# Designing an antibody Fv against the ATP synthase epsilon chain

The target is the ATP synthase epsilon chain from Ponticaulis: MSDAKLNFSLVSPARELFSGQVDHVIAPGSEGEFGVLPNHAPFMSTLRSGRVRIIDGNEVHRYFVHGGFADVTPEGLTILAEEAIRLEDLNEEGIREAITKAEIARSQAGDDKVAQFKAEGDIQRLKAQLEALSEAHH

The starting antibody Fv is: VH: EVQLVESGPGLVQPSQSLSITCTVSGFDLNDYLFHWVRQSPGKGLEWLGVIIGEPYKKYNAAFISRLSITKDNSKSQVFFKMNSLQPNDTAVYYCDRFSFYYGEEHYWGQGTLVTVSA VL: DVLMTQSPLSLPVSLGDQASISCRSSQTVLRSDGNNLLEWYLQKPGQSPKLLIYKSSNRMYGVPDRFSGSGSGTDFTLKISRVEAEDLGVYYCFQFYQIPLTFGGGTKLEIK

Backbone model:
Amino acid sequence: MSDAKLNFSLVSPARELFSGQVDHVIAPGSEGEFGVLPNHAPFMSTLRSGRVRIIDGNEVHRYFVHGGFADVTPEGLTILAEEAIRLEDLNEEGIREAITKAEIARSQAGDDKVAQFKAEGDIQRLKAQLEALSEAHH
Amino acid sequence: EVQLVESGPGLVQPSQSLSITCTVSGFDLNDYLFHWVRQSPGKGLEWLGVIIGEPYKKYNAAFISRLSITKDNSKSQVFFKMNSLQPNDTAVYYCDRFSFYYGEEHYWGQGTLVTVSA
Amino acid sequence: DVLMTQSPLSLPVSLGDQASISCRSSQTVLRSDGNNLLEWYLQKPGQSPKLLIYKSSNRMYGVPDRFSGSGSGTDFTLKISRVEAEDLGVYYCFQFYQIPLTFGGGTKLEIK
Repeated sequence: MSDAKLNFSLVSPARELFSGQVDHVIAPGSEGEFGVLPNHAPFMSTLRSGRVRIIDGNEVHRYFVHGGFADVTPEGLTILAEEAIRLEDLNEEGIREAITKAEIARSQAGDDKVAQFKAEGDIQRLKAQLEALSEAHH
Repeated sequence: EVQLVESGPGLVQPSQSLSITCTVSGFDLNDYLFHWVRQSPGKGLEWLGVIIGEPYKKYNAAFISRLSITKDNSKSQVFFKMNSLQPNDTAVYYCDRFSFYYGEEHYWGQGTLVTVSA
Repeated sequence: DVLMTQSPLSLPVSLGDQASISCRSSQTVLRSDGNNLLEWYLQKPGQSPKLLIYKSSNRMYGVPDRFSGSGSGTDFTLKISRVEAEDLGVYYCFQFYQIPLTFGGGTKLEIK
């Protein structure tokens, strides 16, 4: 086994949220969680919403990722995300309040199908954040 | 209201470069991914590439040698450049706001026709 | 690359007929959460494509219930139970399971 580090970047439309050499990354792949080590075979896959764990020695950095995909090349791993938030910055009570507000917005939309569609999308995204938090911080 | 408007040259001479500007409104450019798609009578719809942020872009391999996608957040604009055009590059070119997450809306511009003279 | 094969390429109909359009992908587009990353679009003359069906079977808001999508994995079908004049145009299937994103070749629904 190589003792090389994995070059890793987590990128959103606005900015690069993480960049560095790390030991490995665990991501919420389309076929389940998958791990990427240095010199992993190339592939590309869309991601489900969920947590990304970035492991470097004794440090673990955790992000919630929504709307992304993983791009593994010989140069390393890039995870592209439409939304990425550090898990430690998420607040369970705040998320539950936001879900409640979105559920109210859905119910108050009446026949406004655009508002219903948007509220349903927000609810699904927020529930995925809550699920990522409930999956134990390890 | 979400809008995407492409502005391009209309007519391009063979071997010249194509530049198209997509001007967006109704949302923050920083929150979304942008794709370019073209449509030609012979080949239908072809995905050309995506820009996530300035360090990361992914291009269709068939076009990678001549494509450049950039954006300017302060102008609410996404830019498309393609070099070495030939007559078979004649197509309607679209910029699209598209999410990899299901349930998000897919917004298309109206498209801009680019004709490469024979 | 995921190749998307549509059939038929042209589908002449009379108003009120049923229409059925097939789309087959060269590999699965089913994500581990149970969702097929497959969409159906309608493009009317002079317009950009418009989303009709997402996740293989869910109608977008404003899409009449005469449209229905079905299938999973690699084989997908769009059905129109009673064709109306506003339904004429070219239908495309589209996958976003992997890059490059790819479209089917299109099916032109037109009057006999």

Numbering runs sequentially along each chain, without an antibody numbering scheme. Residues marked VH or VL are the binder's, and all others are the target's. Every structure and change in binding here is a computed prediction, unconfirmed by measurement.

The site spans a strand-and-loop surface and a helical region. At the start, VH covers target Ala14, Phe69, Leu80 and Glu82, while VL meets the loop carrying Ser30 and Glu31 and the helix carrying Phe117.

## VH N30S and D31L

Q: Rank VH N30S plus D31L against the starting design: which is predicted to bind more strongly?

A: The variant appears stronger and becomes the best design so far. In CDR-H1, VH Ser30 keeps the backbone hydrogen bond that asparagine made to Ala14, though it loses the packing. VH Asp31 only grazed Pro13, and leucine grazes both Pro13 and Ala14. An uncharged side chain may suit these nonpolar neighbours, but such light contacts explain little.

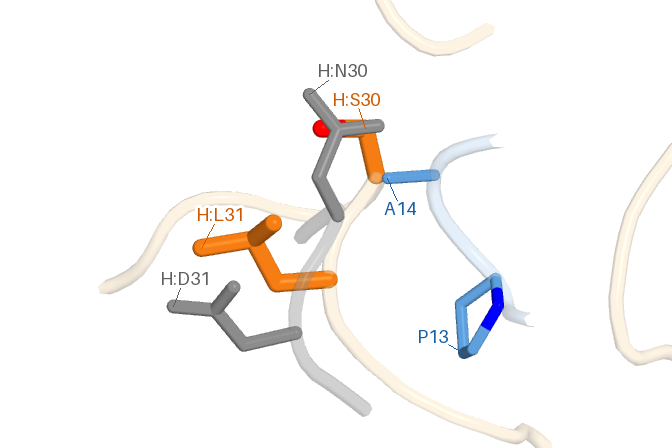
VH N30S and D31L beside target Pro13 and Ala14, with old side chains gray, new ones orange and target residues blue. The close-ups each come from a single predicted structure, whose polar contacts are dashed; the text goes by what most predictions agree on, which may be fewer bonds.

## VH Y102F and VL Y97F

Q: Is the binder with VH Y102F and VL Y97F predicted to be weaker or stronger?

A: Weaker, so both tyrosines stay. VH position 102, in CDR-H3, has no lasting target contact with either residue. In CDR-L3, VL Phe97 keeps the packing on Ser30 and the backbone hydrogen bond to Thr46, but lacks the hydroxyl that bonded to Glu31. Losing touch with Glu31 may contribute, although the mutations were not tested separately.

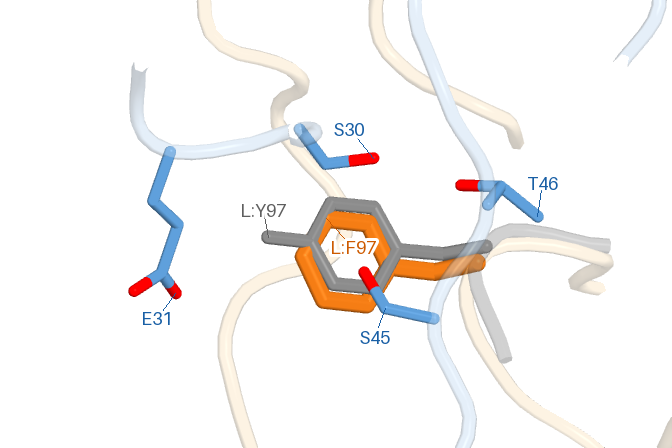
VL Y97F with target Ser30, Glu31 and Thr46.

## VH G103N and VL Y61W

Q: So if I introduce VH G103N and VL Y61W, does predicted binding go down?

A: Yes, it drops sharply, and neither is kept. VH Gly103 in CDR-H3 brushed Phe117, while VL Tyr61 in CDR-L2 lay against Lys113, Val114 and Phe117. The variant cannot be placed reliably on the target, so its contacts are unknown. Both residues grow, which might crowd the helix.

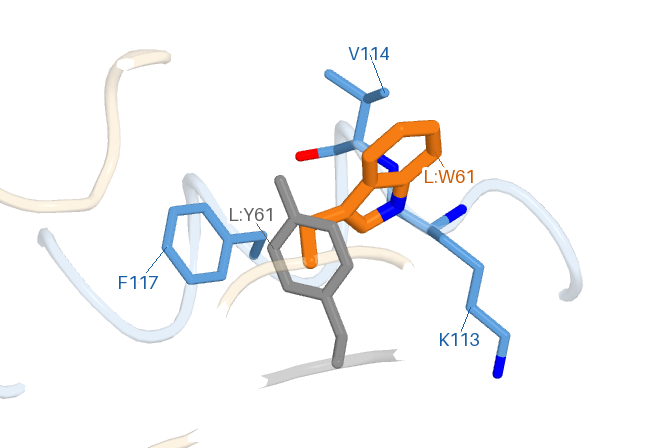
VL Y61W with target Lys113, Val114 and Phe117.

## VL Y54V and Y61F

Q: Would you keep the VL Y54V plus Y61F variant or drop it?

A: Drop it; predicted binding suffers badly. VL Tyr54, a framework residue, joined VL Tyr61 in packing on Phe117. The mutations remove one ring and the other's hydroxyl, possibly weakening this aromatic cluster. With no trustworthy model of the complex, that remains a guess.

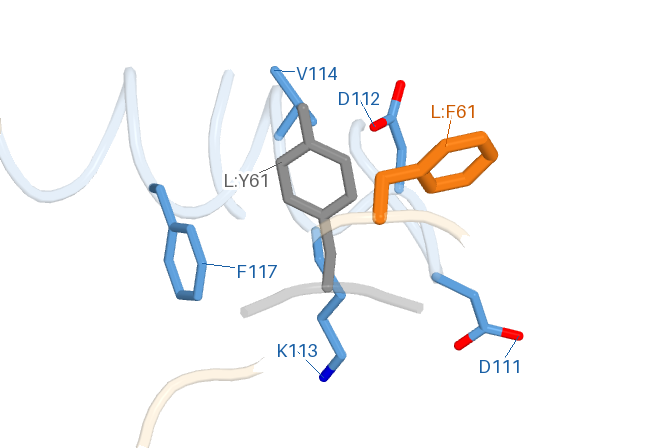
VL Y61F near target Lys113, Val114 and Phe117.

## VH L33F and Y101Q

Q: Would one anticipate VH L33F plus Y101Q to bind less well than the best design so far?

A: No, much better binding is predicted, and both mutations carry forward. In CDR-H1, VH Leu33 packed only on Glu82. Phenylalanine also reaches Pro13, Gly68, Phe69, Leu80 and Ala81, a largely nonpolar patch that suits a broad ring.

In CDR-H3, VH Tyr101 rested against His66. Glutamine keeps that contact, adds a hydrogen bond to it through its polar amide, and packs on Glu82. Nearby, VH Val50 and VH Lys58 now meet Phe69, and VH Phe100 meets Gly68. Either mutation, or both, could drive the gain.

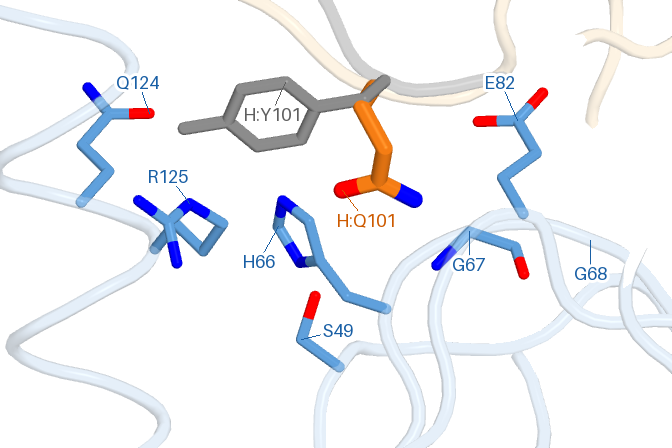
VH Y101Q with target His66, Gly67, Gly68 and Glu82.

## VH G103Y and E105L

Q: Tell me whether VH G103Y plus E105L leaves predicted binding better or worse.

A: Worse, so the pair is set aside. VH Gly103 lightly touched Phe117, Lys118 and Gly121, and VH Glu105 packed on Phe117. Neither replacement holds a contact. VH Glu104 moves onto Phe117, and VL Lys55 loses its hydrogen bond to Gln124. CDR-H3 seems to rearrange without putting its new hydrophobic side chains to use.

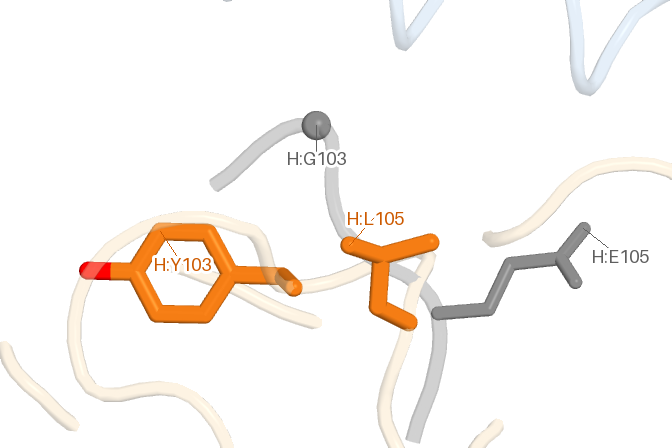
VH G103Y and E105L, with the old binder laid onto the new pose and no target residue close enough to draw.

## VH Y56L and VL Y61K

Q: Rank VH Y56L plus VL Y61K against the best design so far: which is predicted to bind more strongly?

A: The best design so far, by a wide margin, and it stays. In CDR-H2, VH Tyr56 packed on Val11, Thr78 and Leu80 and hydrogen-bonded to Glu16, a bond leucine cannot make. VL Lys61 would replace a ring with a positive charge near Lys113. Either could hurt, but the modelled placement is too uncertain to say.

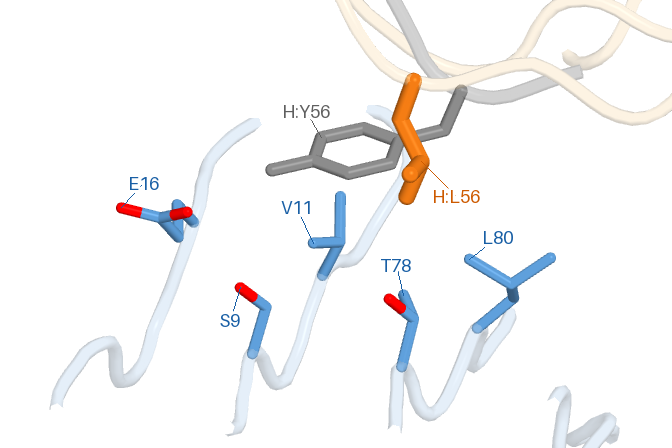
VH Y56L with target Val11, Glu16, Thr78 and Leu80.

## VH F33I and VL Y97W

Q: Weaker or stronger in the prediction: the binder with VH F33I and VL Y97W?

A: Much weaker, and it is discarded. Of the patch VH Phe33 covered, isoleucine touches only Glu82. VH Val50 and VH Lys58 also leave Phe69, and VH Tyr56 leaves Leu80. VL Trp97 keeps the Ser30 and Thr46 contacts but packs on Glu31 instead of hydrogen-bonding to it. Although VL Phe96 gains a backbone bond to Thr46, the lost VH packing probably outweighs it.

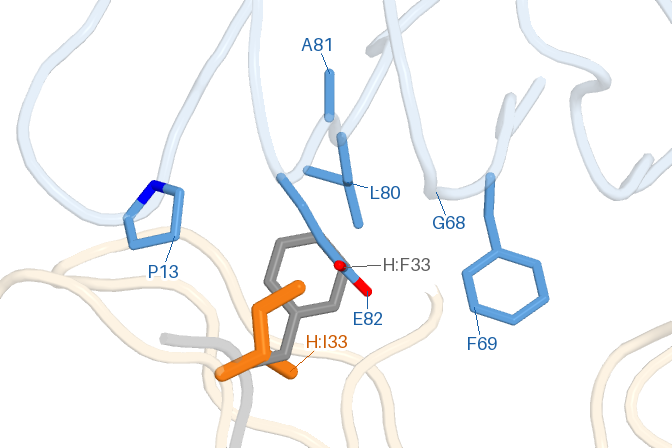
VH F33I with target Pro13, Gly68, Phe69, Leu80, Ala81 and Glu82.

## VH F33N and V50R

Q: If I introduce VH F33N and V50R, does predicted binding fall?

A: Yes, steeply, so neither stays. Both residues sat against Phe69, and the Fv now adopts a different pose. VH Asn33 hydrogen-bonds to the backbone of target Glu33, and VH Arg50 forms a salt bridge with that glutamate. Polar and charged side chains seem poorly suited to the original greasy patch.

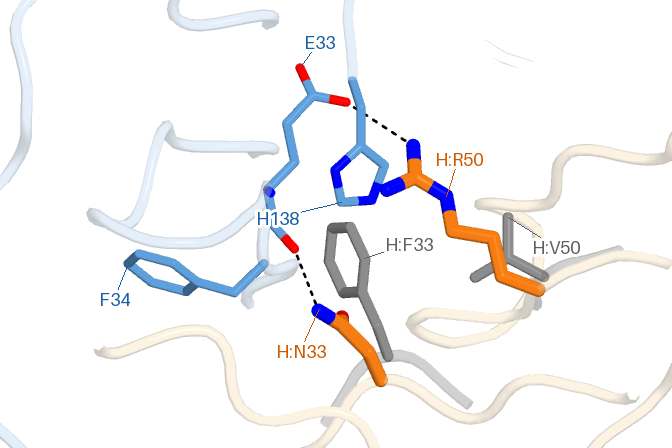
VH F33N and V50R near target Glu33 and Phe34, with the old binder laid onto the new pose.

## VH I52L and Y102H

Q: Would you keep or drop VH I52L plus Y102H?

A: Drop it; predicted binding is far poorer. In CDR-H2, VH Ile52 packed on Pro13, Phe69 and Leu80. Leucine trades Phe69 for Val11 and Ser12, while VH His102 loses tyrosine's faint contact with Gly121 and Gln124. VH Phe33 loses Pro13, VH Phe100 stops packing on Glu82, and VL Arg31 loses its bond to Leu47, though VL Phe96 gains one to Thr46. Leucine's different branching may unsettle its neighbours, but the histidine could also matter.

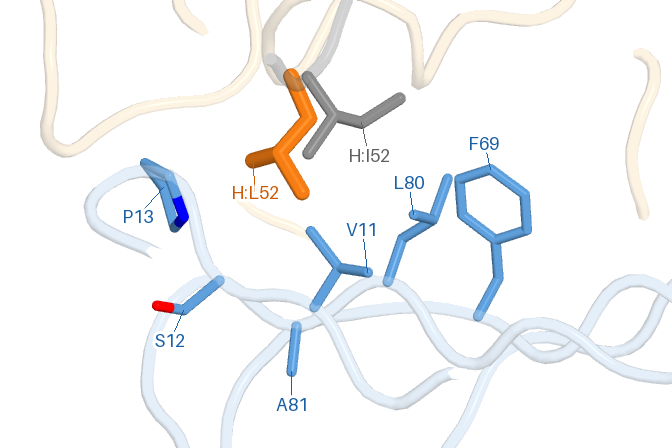
VH I52L with target Val11, Ser12, Pro13, Phe69 and Leu80.

## VH I52V and VL Y97K

Q: Would one anticipate weaker binding from VH I52V with VL Y97K?

A: No, better binding is expected, and this becomes the best design so far. VH Val52 gives up Phe69 but keeps Pro13 and Leu80, retaining isoleucine's branching near the backbone. VL Lys97 preserves the Ser30 and Thr46 contacts and replaces the hydrogen bond to Glu31 with a salt bridge. VL Ser32 also gains a bond to the Gly29 backbone. The charge pairing is plausibly helpful, but its share is unknown.

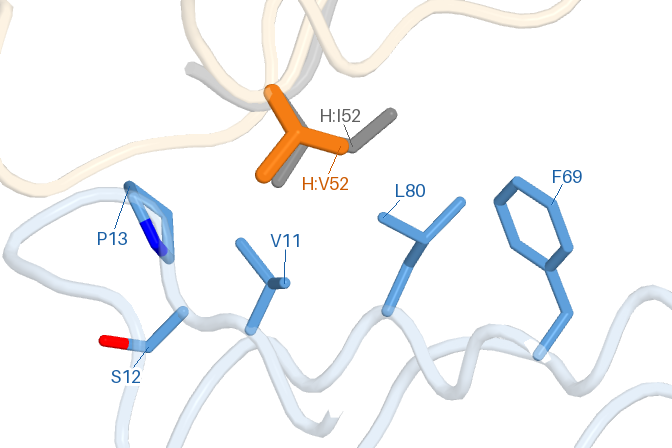
VH I52V with target Pro13, Phe69 and Leu80.

## VL M60F and K97M

Q: Tell me whether VL M60F plus K97M makes predicted binding better or worse.

A: Neither; it looks about equal, and the best design so far stands. In CDR-L2, VL Phe60 packs on Phe117 as methionine did. VL Met97 keeps the Ser30 and Thr46 contacts and packs on Glu31 without a salt bridge. VL Arg31 and VL Ser32 lose their bonds to the Leu47 and Gly29 backbones. These polar links seem dispensable here, unless the new ring offsets their loss.

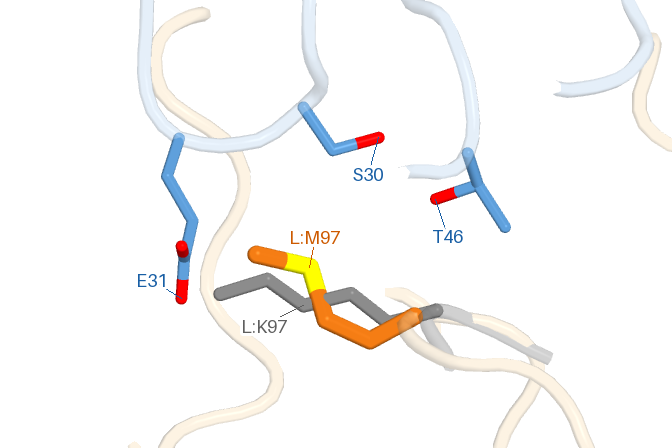
VL K97M with target Ser30, Glu31 and Thr46.

## VL R31D and K97M

Q: Rank VL R31D plus K97M against the best design so far: which is predicted to bind more strongly?

A: The best design so far, so neither is adopted. VL Met97 again swaps the salt bridge for packing. In CDR-L1, VL Arg31 packed on Ser30 and Arg48 and bonded to the Leu47 backbone, whereas aspartate keeps only Ser30. VL Asp33 gains a salt bridge with Arg48, while VL Ser32 loses its Gly29 bond. Since K97M was tolerated alongside M60F, suspicion falls on R31D, perhaps through lost packing or added negative charge near target Glu31.

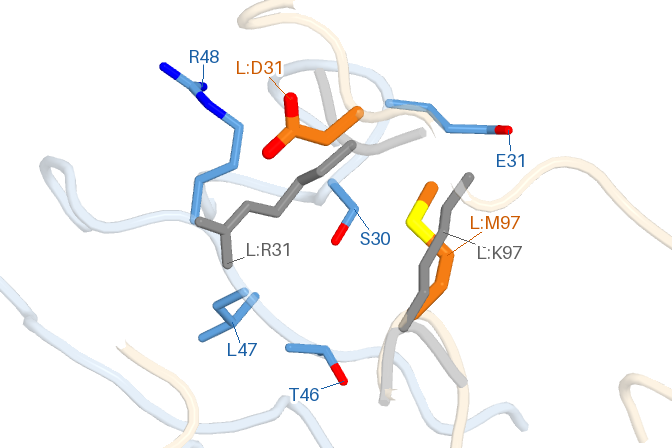
VL K97M and R31D with target Ser30, Glu31, Thr46, Leu47 and Arg48.

## VH F33L and VL F96Y

Q: Is the binder with VH F33L and VL F96Y predicted to be weaker or stronger?

A: Far weaker, and it is not kept. VH Leu33 reaches only Pro13 and Glu82. VH Val50 loses Phe69, and VH Tyr56 shifts from Val11 and Glu16 toward Asp71. In CDR-L3, VL position 96 just grazes Thr46 with either ring. Losing VH Phe33 is the likelier cause, in line with the other replacements there.

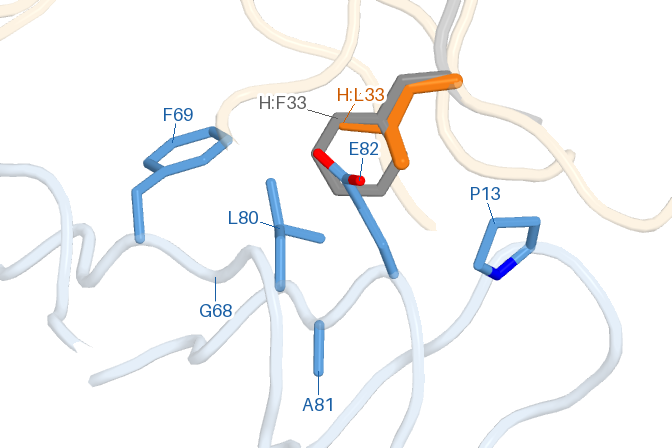
VH F33L with target Pro13, Gly68, Phe69, Leu80, Ala81 and Glu82.

## What this target wants from a binder

The overall best carries VH N30S, D31L, L33F, I52V and Y101Q with VL Y97K. It has a confidently modelled interface and is predicted to bind far better than the start.

Its sequence is: VH: EVQLVESGPGLVQPSQSLSITCTVSGFDLSLYFFHWVRQSPGKGLEWLGVIVGEPYKKYNAAFISRLSITKDNSKSQVFFKMNSLQPNDTAVYYCDRFSFQYGEEHYWGQGTLVTVSA VL: DVLMTQSPLSLPVSLGDQASISCRSSQTVLRSDGNNLLEWYLQKPGQSPKLLIYKSSNRMYGVPDRFSGSGSGTDFTLKISRVEAEDLGVYYCFQFKQIPLTFGGGTKLEIK

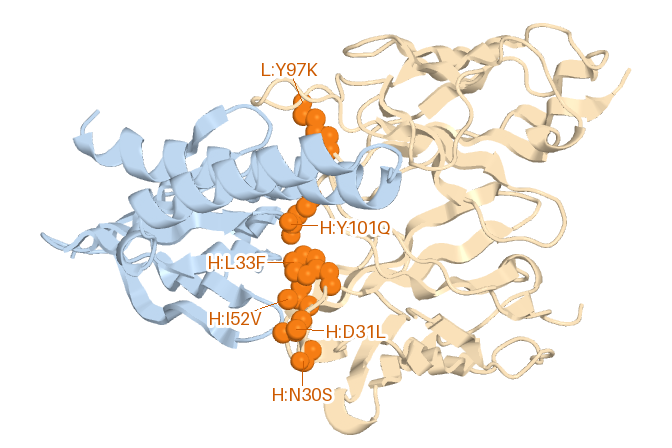
The whole final complex, with the target pale blue, the binder pale orange and side chains that differ from the start as orange spheres.

Because mutations came in pairs, preferences at single positions are inferences. The predictions favor a nonpolar core over Pro13, Phe69 and Leu80: an aromatic ring at VH 33, small branched residues at VH 50 and 52, and VH Tyr56 and VH Phe100 alongside. Around it, they favor polar partners, with VH Gln101 meeting His66 and Glu82, and VH Ser99 and VH Lys58, never varied, pairing with Glu82 and Asp71.

On VL, they favor arginine at 31, a long flexible lysine or methionine at 97 beside Glu31, and tyrosines at 54 and 61 against Phe117. They argue against smaller or polar residues at VH 33, arginine at VH 50, leucine at VH 52, larger residues at VH 103, aspartate at VL 31, and disturbing the tyrosines that meet the helix.